# Tuning a nanobody against Hanseniaspora ISD11

One glutamine stood out on the helical surface of Hanseniaspora ISD11: in the starting model, all three CDR loops of a 119-residue nanobody (VHH) converged on it.

Target sequence: MSAAAKTVLNTSKHLNEQTISSLKASYMNNIQLFTNYNFREYFKRKYSKEFDTLHKEFIANDASAVNHYYKLTEELRLIKRQTIINQLYKFDELIVESK

Starting nanobody: QVKLQESGGGLVQPGESLTLSCAVSVRSFSTYIMGWYRQAPGKQREMVASILGVGLAFYLDSVKGRFTVSRDNTKNTVKLQMNSLKPEDTAIYYCNANRFPGESDDDYWGQGTQVTVSS

Backbone model:
Amino acid sequence: MSAAAKTVLNTSKHLNEQTISSLKASYMNNIQLFTNYNFREYFKRKYSKEFDTLHKEFIANDASAVNHYYKLTEELRLIKRQTIINQLYKFDELIVESK
Amino acid sequence: QVKLQESGGGLVQPGESLTLSCAVSVRSFSTYIMGWYRQAPGKQREMVASILGVGLAFYLDSVKGRFTVSRDNTKNTVKLQMNSLKPEDTAIYYCNANRFPGESDDDYWGQGTQVTVSS
């Protein structure tokens, strides 16, 4: 199997109505962790539009749906990582103040 | 005491490029979401680009493909590369720092730098 064929197989395993819905739910759950209202509302609007587009691409069997799904998956991983960094920073601040 | 200082603004002709830079005086720079906002006379301030500490960037639709935001977490700087400038890009550009996520809504702003695009 070529690298492109392996990519297509992984895509069809991961790209379906259930995985799209689960990814969207994970985004909305992580967006709710934002304490800053402006960024929370910005991300909510941005990714709601992104998922509407992805769903339309998927229903239409548009070739771009695959790359769009994986791009959203990578962006979620980065969002989760940023949240962890900020939590670690807040934890360090509390330790310094208690001393 | 977050201090932000923009530089790189100026007068250019349509189609030319500018690079804006923002120097940020903070500890833990990577915990801040950095942003570039702009305000033209008589208009509301709008986000042009923003970038998370981890490097994920977001853009206003009208500048996507022409503008690139970047950050250097070792030098505490943010840059906005503006290519193919148009008269509609004329505005005061502001650097902004905000945490994400955090307990408080900490917005910090620079003084702004004027960008003027005219023929």

That glutamine was target Q82. Numbering is sequential along each chain, with no antibody scheme applied. Every structure, gain, loss and tie here was computed, not measured. A script chose the replacements and applied them to the best design so far, called the template.

## 1. T31->Y

Binder T31, in CDR1, made a backbone hydrogen bond to target N86 and leaned on Y89. In predicted binding, the T31->Y variant fell far short of the template. No reliable pose emerged, but a tyrosine ring may have been too bulky beside this helix.

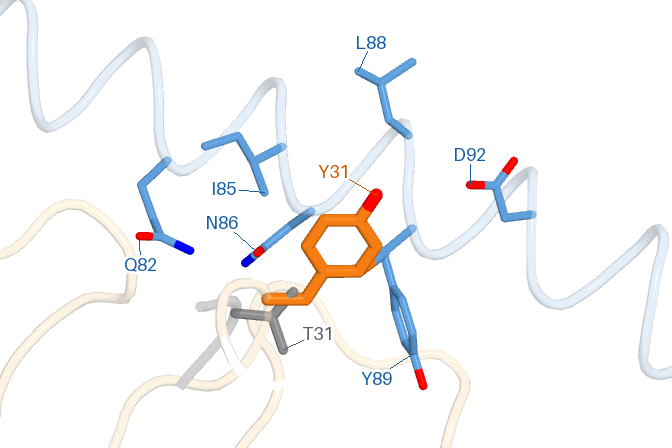
T31->Y near target N86 and Y89, with the old side chain gray, the new one orange and target residues blue. Each close-up shows one of several predicted models, with close polar atoms joined by dashes; the discussion ignores those that don't recur across predictions.

## 2. F58->V, N98->K, R99->Y

Binder F58, in CDR2, nestled among target Y42, F43, K46 and Y47. In CDR3, N98 touched target F39, while R99 engaged target Y89 and formed a salt bridge with E93. The predicted call was reduced binding. The complex was uncertain, and although lost aromatic packing and a lost charge pair were plausible causes, their effects could not be separated.

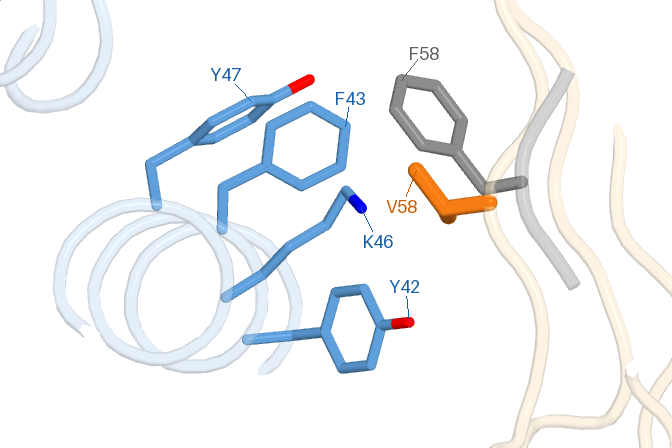
F58->V beside target Y42, F43, K46 and Y47.

## 3. S104->G

Binder S104, in CDR3, had no lasting contact with the target. With S104->G, computed affinity stayed about where it was, and the template was kept. Glycine found no partner either, so the hydroxyl apparently mattered little in this loop.

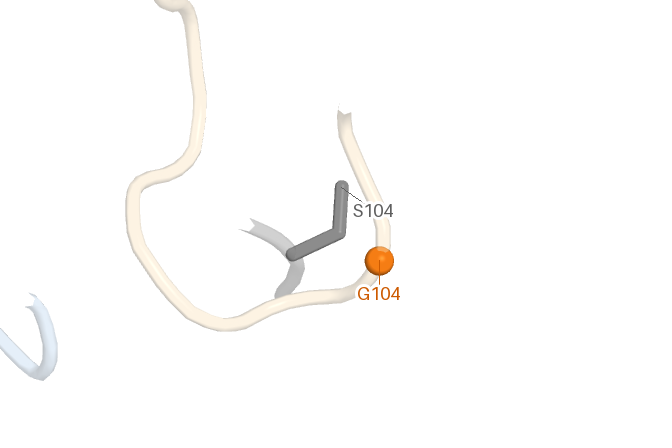
S104->G, with no target residue near enough to draw.

## 4. L56->D, D105->E, D107->E

Binder L56, in CDR2, rested against target E75, L78 and I79, whereas CDR3's D105 and D107 only grazed target N36. In the model, these replacements appeared to compromise binding severely, leaving no dependable pose. L56->D was the likeliest suspect, since it would put a negative charge beside a glutamate and hydrophobic side chains, but it was never tried alone.

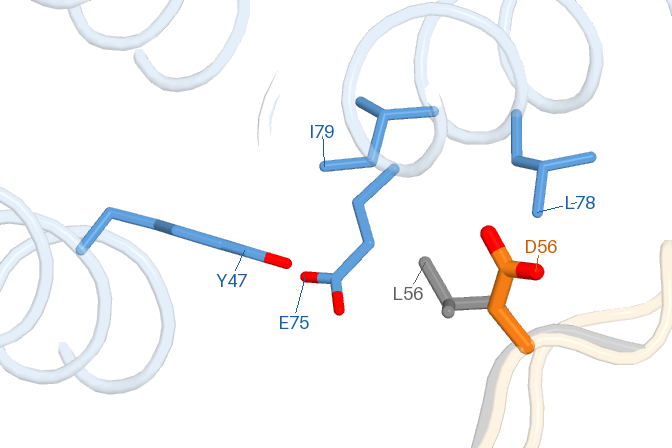
L56->D overlaid on the earlier pose, near target E75, L78 and I79.

## 5. V54->H

Binder V54, in CDR2, sat against target L78 and Q82, with a backbone hydrogen bond to the latter. Under V54->H, expected affinity moved sharply downward. The nanobody could not be placed convincingly, perhaps because a larger, polar ring fitted poorly where valine had been.

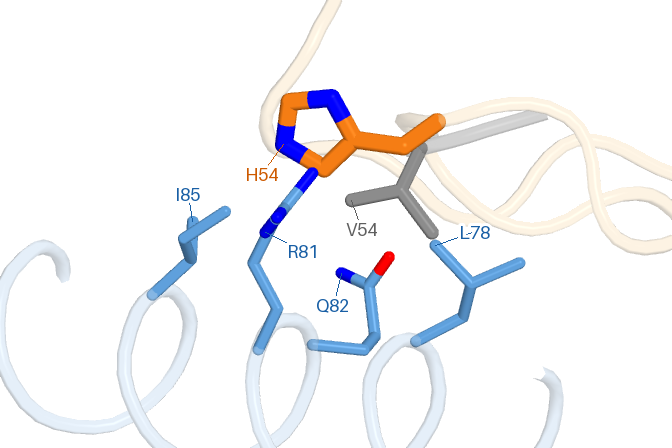
V54->H among target L78, R81, Q82 and I85.

## 6. G102->L

Binder G102, in CDR3, hydrogen-bonded through its backbone to target T35. The G102->L variant's predicted binding roughly paralleled the template's, so glycine stayed. Leucine merely brushed T35, and the contacts did not explain why losing the bond cost so little.

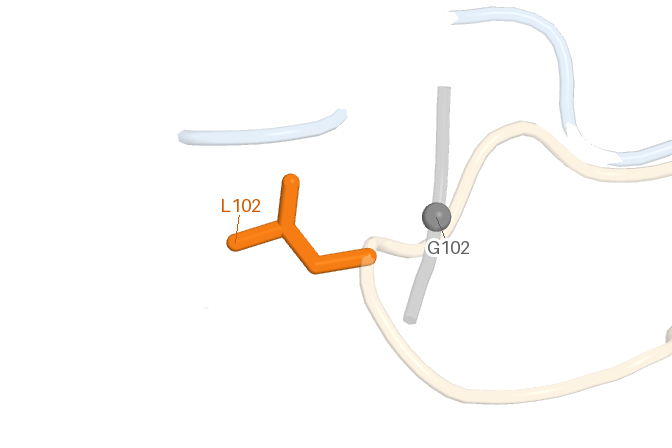
G102->L with the old binder overlaid on the new pose and no target residue in range.

## 7. I33->P, V54->I, F100->V

Binder I33 touched target F39, and binder V54 met target L78 and Q82. CDR3's F100 lay against target F34 and Q82, with a backbone bond to N86. The prediction was much weaker binding, with no trustworthy pose. Proline may have distorted the backbone, or the other replacements may have spoiled the packing.

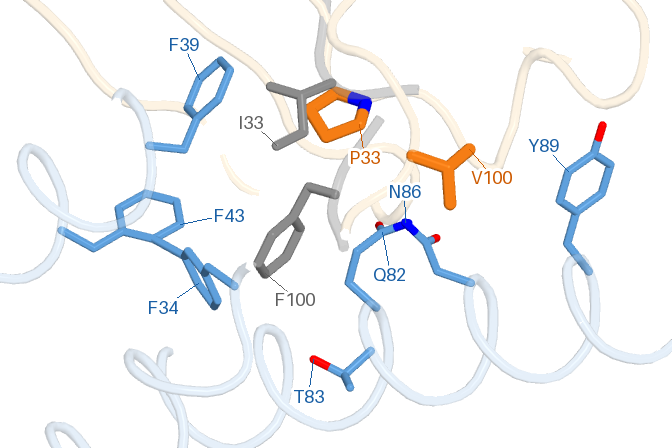
F100->V and I33->P overlaid on the earlier pose, near target F34, F39, Q82 and N86.

## 8. V54->Y

Binder V54 still lay against target L78 and Q82. With V54->Y, modelled affinity fell steeply. The new contacts could not be established, but as with histidine, a ring probably suited this spot less than a compact, branched side chain.

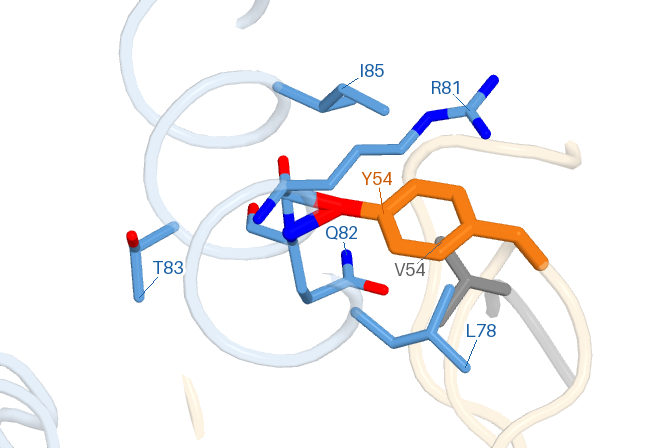
V54->Y beside target L78, R81, Q82 and I85.

## 9. T31->Y, L56->V

Binder T31 contacted target N86 and Y89, while binder L56 covered target E75, L78 and I79. By the calculation, the pair appeared to damage binding badly, and the pose was unresolved. T31->Y alone had already caused a large predicted loss, so this round said little about L56->V.

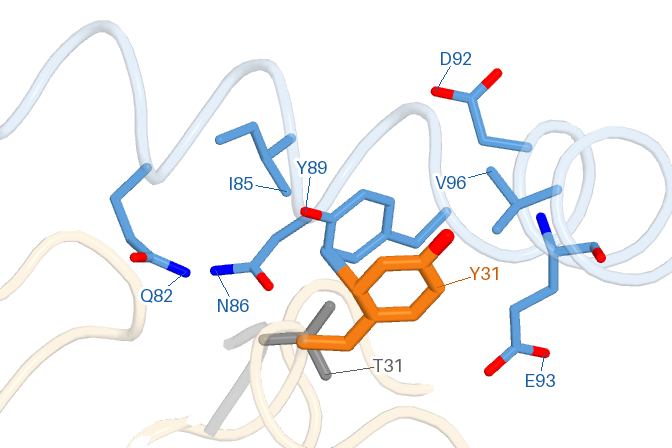
T31->Y near target I85, N86, Y89 and D92.

## 10. T31->Q, G53->Q

Binder T31 and G53 made backbone hydrogen bonds to target N86 and Q82, respectively. Under the two glutamines, predicted affinity dropped a long way, and no clear binding geometry remained. Either could have crowded the helix, and losing glycine may also have strained the CDR2 turn.

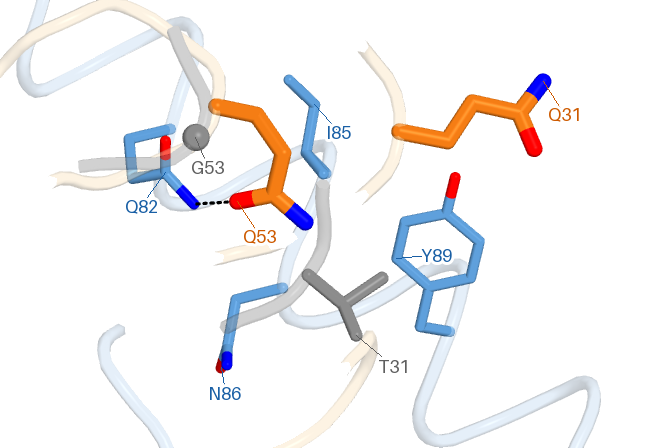
G53->Q and T31->Q with target Q82, I85, N86 and Y89.

## 11. V54->D

Binder V54 offered a nonpolar surface to target L78 and Q82. The V54->D variant greatly underperformed the template in computed binding and gave no credible pose. Aspartate is small, so bulk alone could not explain all the losses here. The position seemed to need both compactness and hydrophobicity.

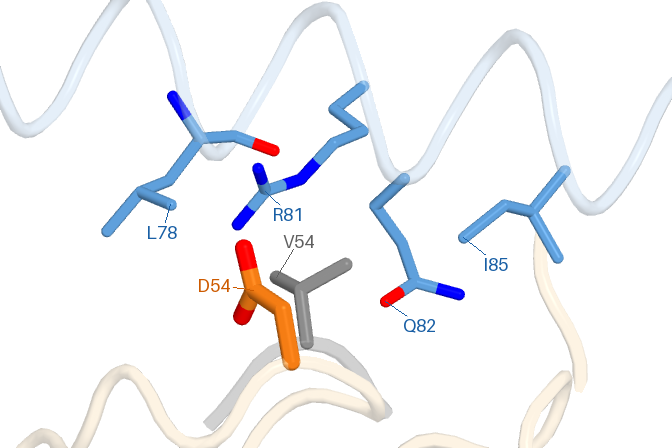
V54->D overlaid on the earlier pose, near target L78, R81 and Q82.

## 12. R99->L

Binder R99 lay against target Y89, hydrogen-bonded to it and paired with target E93. The predicted call for R99->L was reduced binding. Its placement was uncertain, but leucine's side chain can form neither polar interaction, which probably mattered. Losing this arginine may also have contributed in round 2.

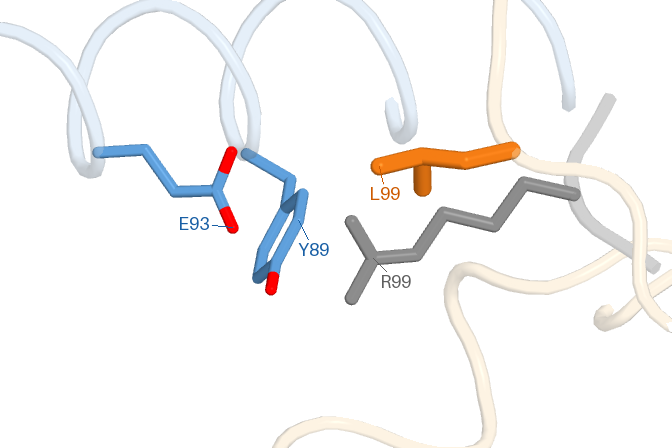
R99->L beside target Y89 and E93.

## 13. P101->V, E103->Y

In CDR3, P101 touched target T83 and N86, and E103 formed a salt bridge with target K90. With both replaced, predicted affinity rose greatly, and this variant became the template.

Binder V101 now met target F34 and N86. Binder Y103 lay along target K90, hydrogen-bonded to its backbone and made a backbone bond to target T35. Binder F100 exchanged its bond to target N86 for backbone-to-backbone bonds with T35 and N36, while binder D61 lost its salt bridge to target K49. Removing proline may have let CDR3 pair with the target loop, though neither replacement was isolated.

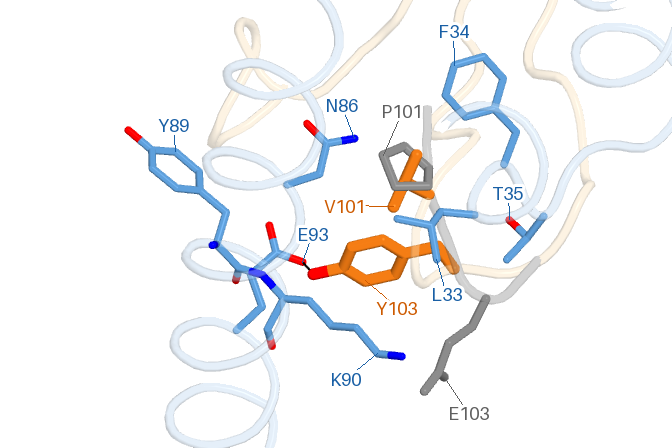
P101->V and E103->Y among target F34, T35, N86 and K90.

## 14. S28->R, F100->L, D106->Y

Binder S28, in CDR1, touched target Y89. Binder F100 rested on target F34 and Q82, and binder D106 had no steady partner. In the model, the combination appeared to boost binding, and all three were carried forward.

Binder R28 kept the Y89 contact and added a salt bridge to target D92. Binder L100 fitted against target F34 and F39 while preserving the backbone pairing. Binder Y106 remained unengaged, but Y103 reached target F91 and S104 gained a backbone bond to target E93. The new charge pair and the repacking could both have helped.

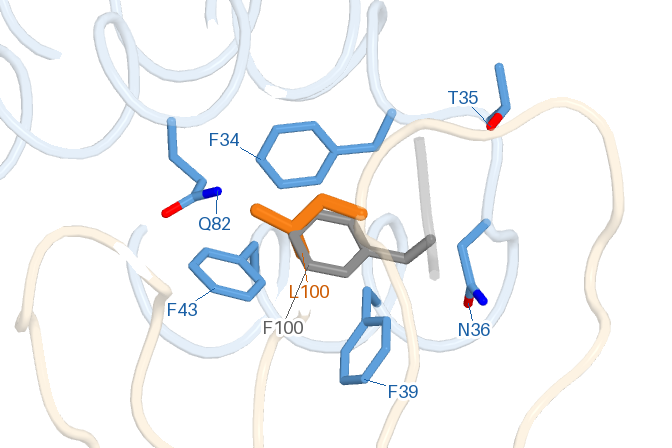
F100->L beside target F34, T35, N36 and F39.

## 15. Y103->G

Binder Y103 now lay against target F91, E93 and L94. Under Y103->G, expected affinity hardly moved, and the template stood. Glycine only skimmed target T35, and binder S104 lost its backbone bond to target E93. These losses did not explain the tie, which suggested that the ring was dispensable in this template.

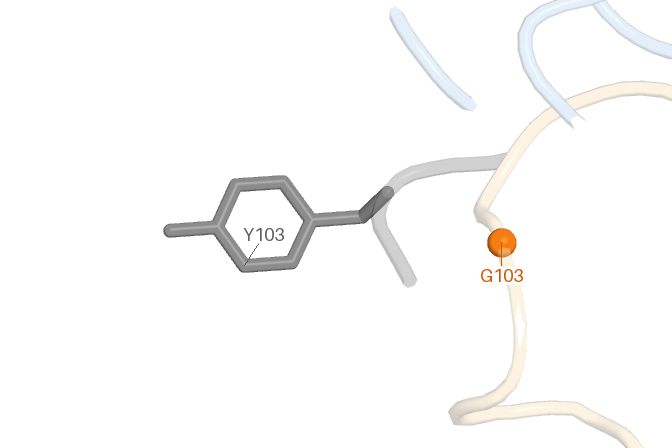
Y103->G with the old binder overlaid on the new pose and no target residue close enough to show.

## 16. D105->R

Binder D105 made only glancing contact with target T35 and N36. The D105->R variant about matched the template in predicted binding and was not kept. Arginine just reached target E97, so the position was probably too peripheral for its charge to matter.

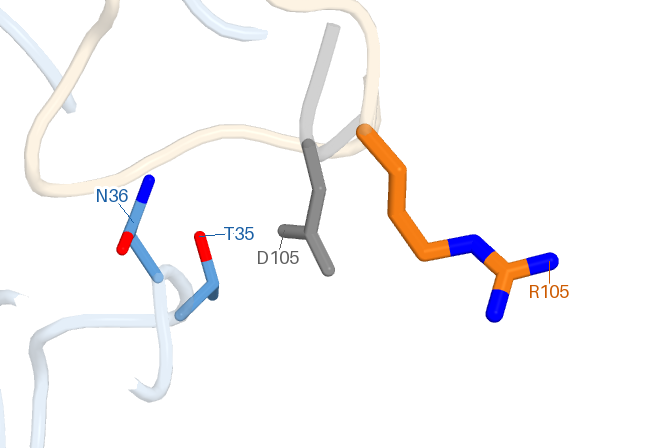
D105->R near target T35 and N36.

## 17. S104->G

Binder S104 now hydrogen-bonded to target E93 through both backbone and side chain. The predicted call was enhanced binding, and the replacement was kept.

Glycine scarcely touched E93. Binder R99 switched its salt bridge from target E93 to D92 and bonded to the backbone of target Y89, while binder Y103 settled against target T35. Glycine's flexibility may have allowed this adjustment. The same replacement had been neutral in round 3, so its value apparently depended on the intervening changes.

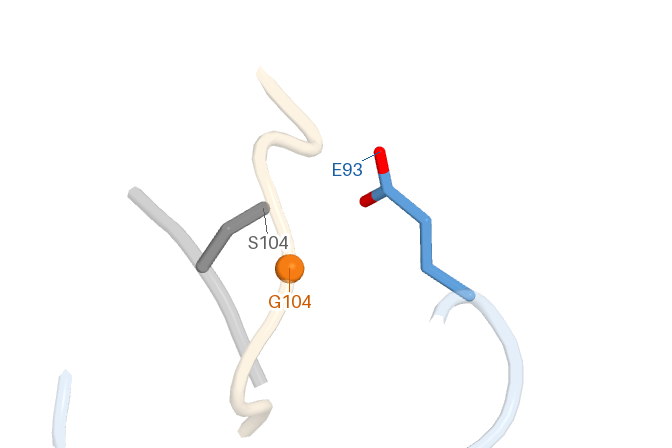
S104->G beside target E93.

## What the predictions favor

The best design came from round 17 and was predicted to bind far better than the start, with a confidently modelled interface. It carried S28->R, F100->L, P101->V, E103->Y, S104->G and D106->Y.

Final nanobody: QVKLQESGGGLVQPGESLTLSCAVSVRRFSTYIMGWYRQAPGKQREMVASILGVGLAFYLDSVKGRFTVSRDNTKNTVKLQMNSLKPEDTAIYYCNANRLVGYGDYDYWGQGTQVTVSS

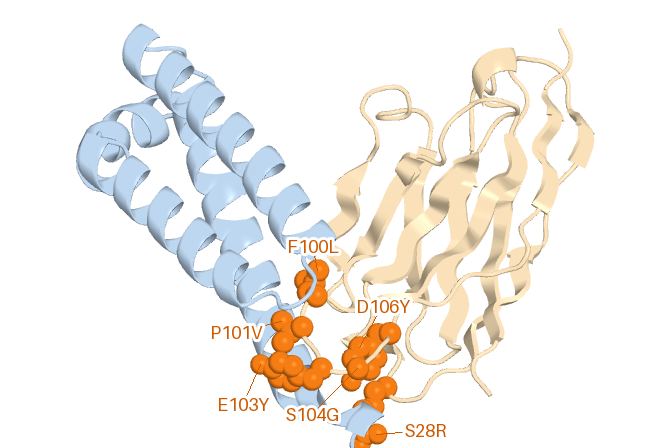
The final complex, with the target pale blue, the binder pale orange and side chains that differ from the start as orange spheres.

Along the helix bearing target Q82, the predictions favored keeping the original fit: a small T31 and a compact, hydrophobic V54 on the binder. Binder G53, the aliphatic I33 and L56, and the aromatic F58 also looked worth preserving, though they were only changed in combinations.

The predicted gains came with aliphatic side chains at binder 100 and 101 against target F34, backbone pairing with target T35 and N36, and then glycine at binder 104. Arginines at binder 28 and 99 complemented the acidic patch at target D92 and E93. Binder positions 102, 103 and 105 each tolerated a very different side chain.

The predictions argued against tyrosine at binder 31, rings or a negative charge at 54, and giving up the arginine at 99. An acid at binder 56 was probably also best avoided.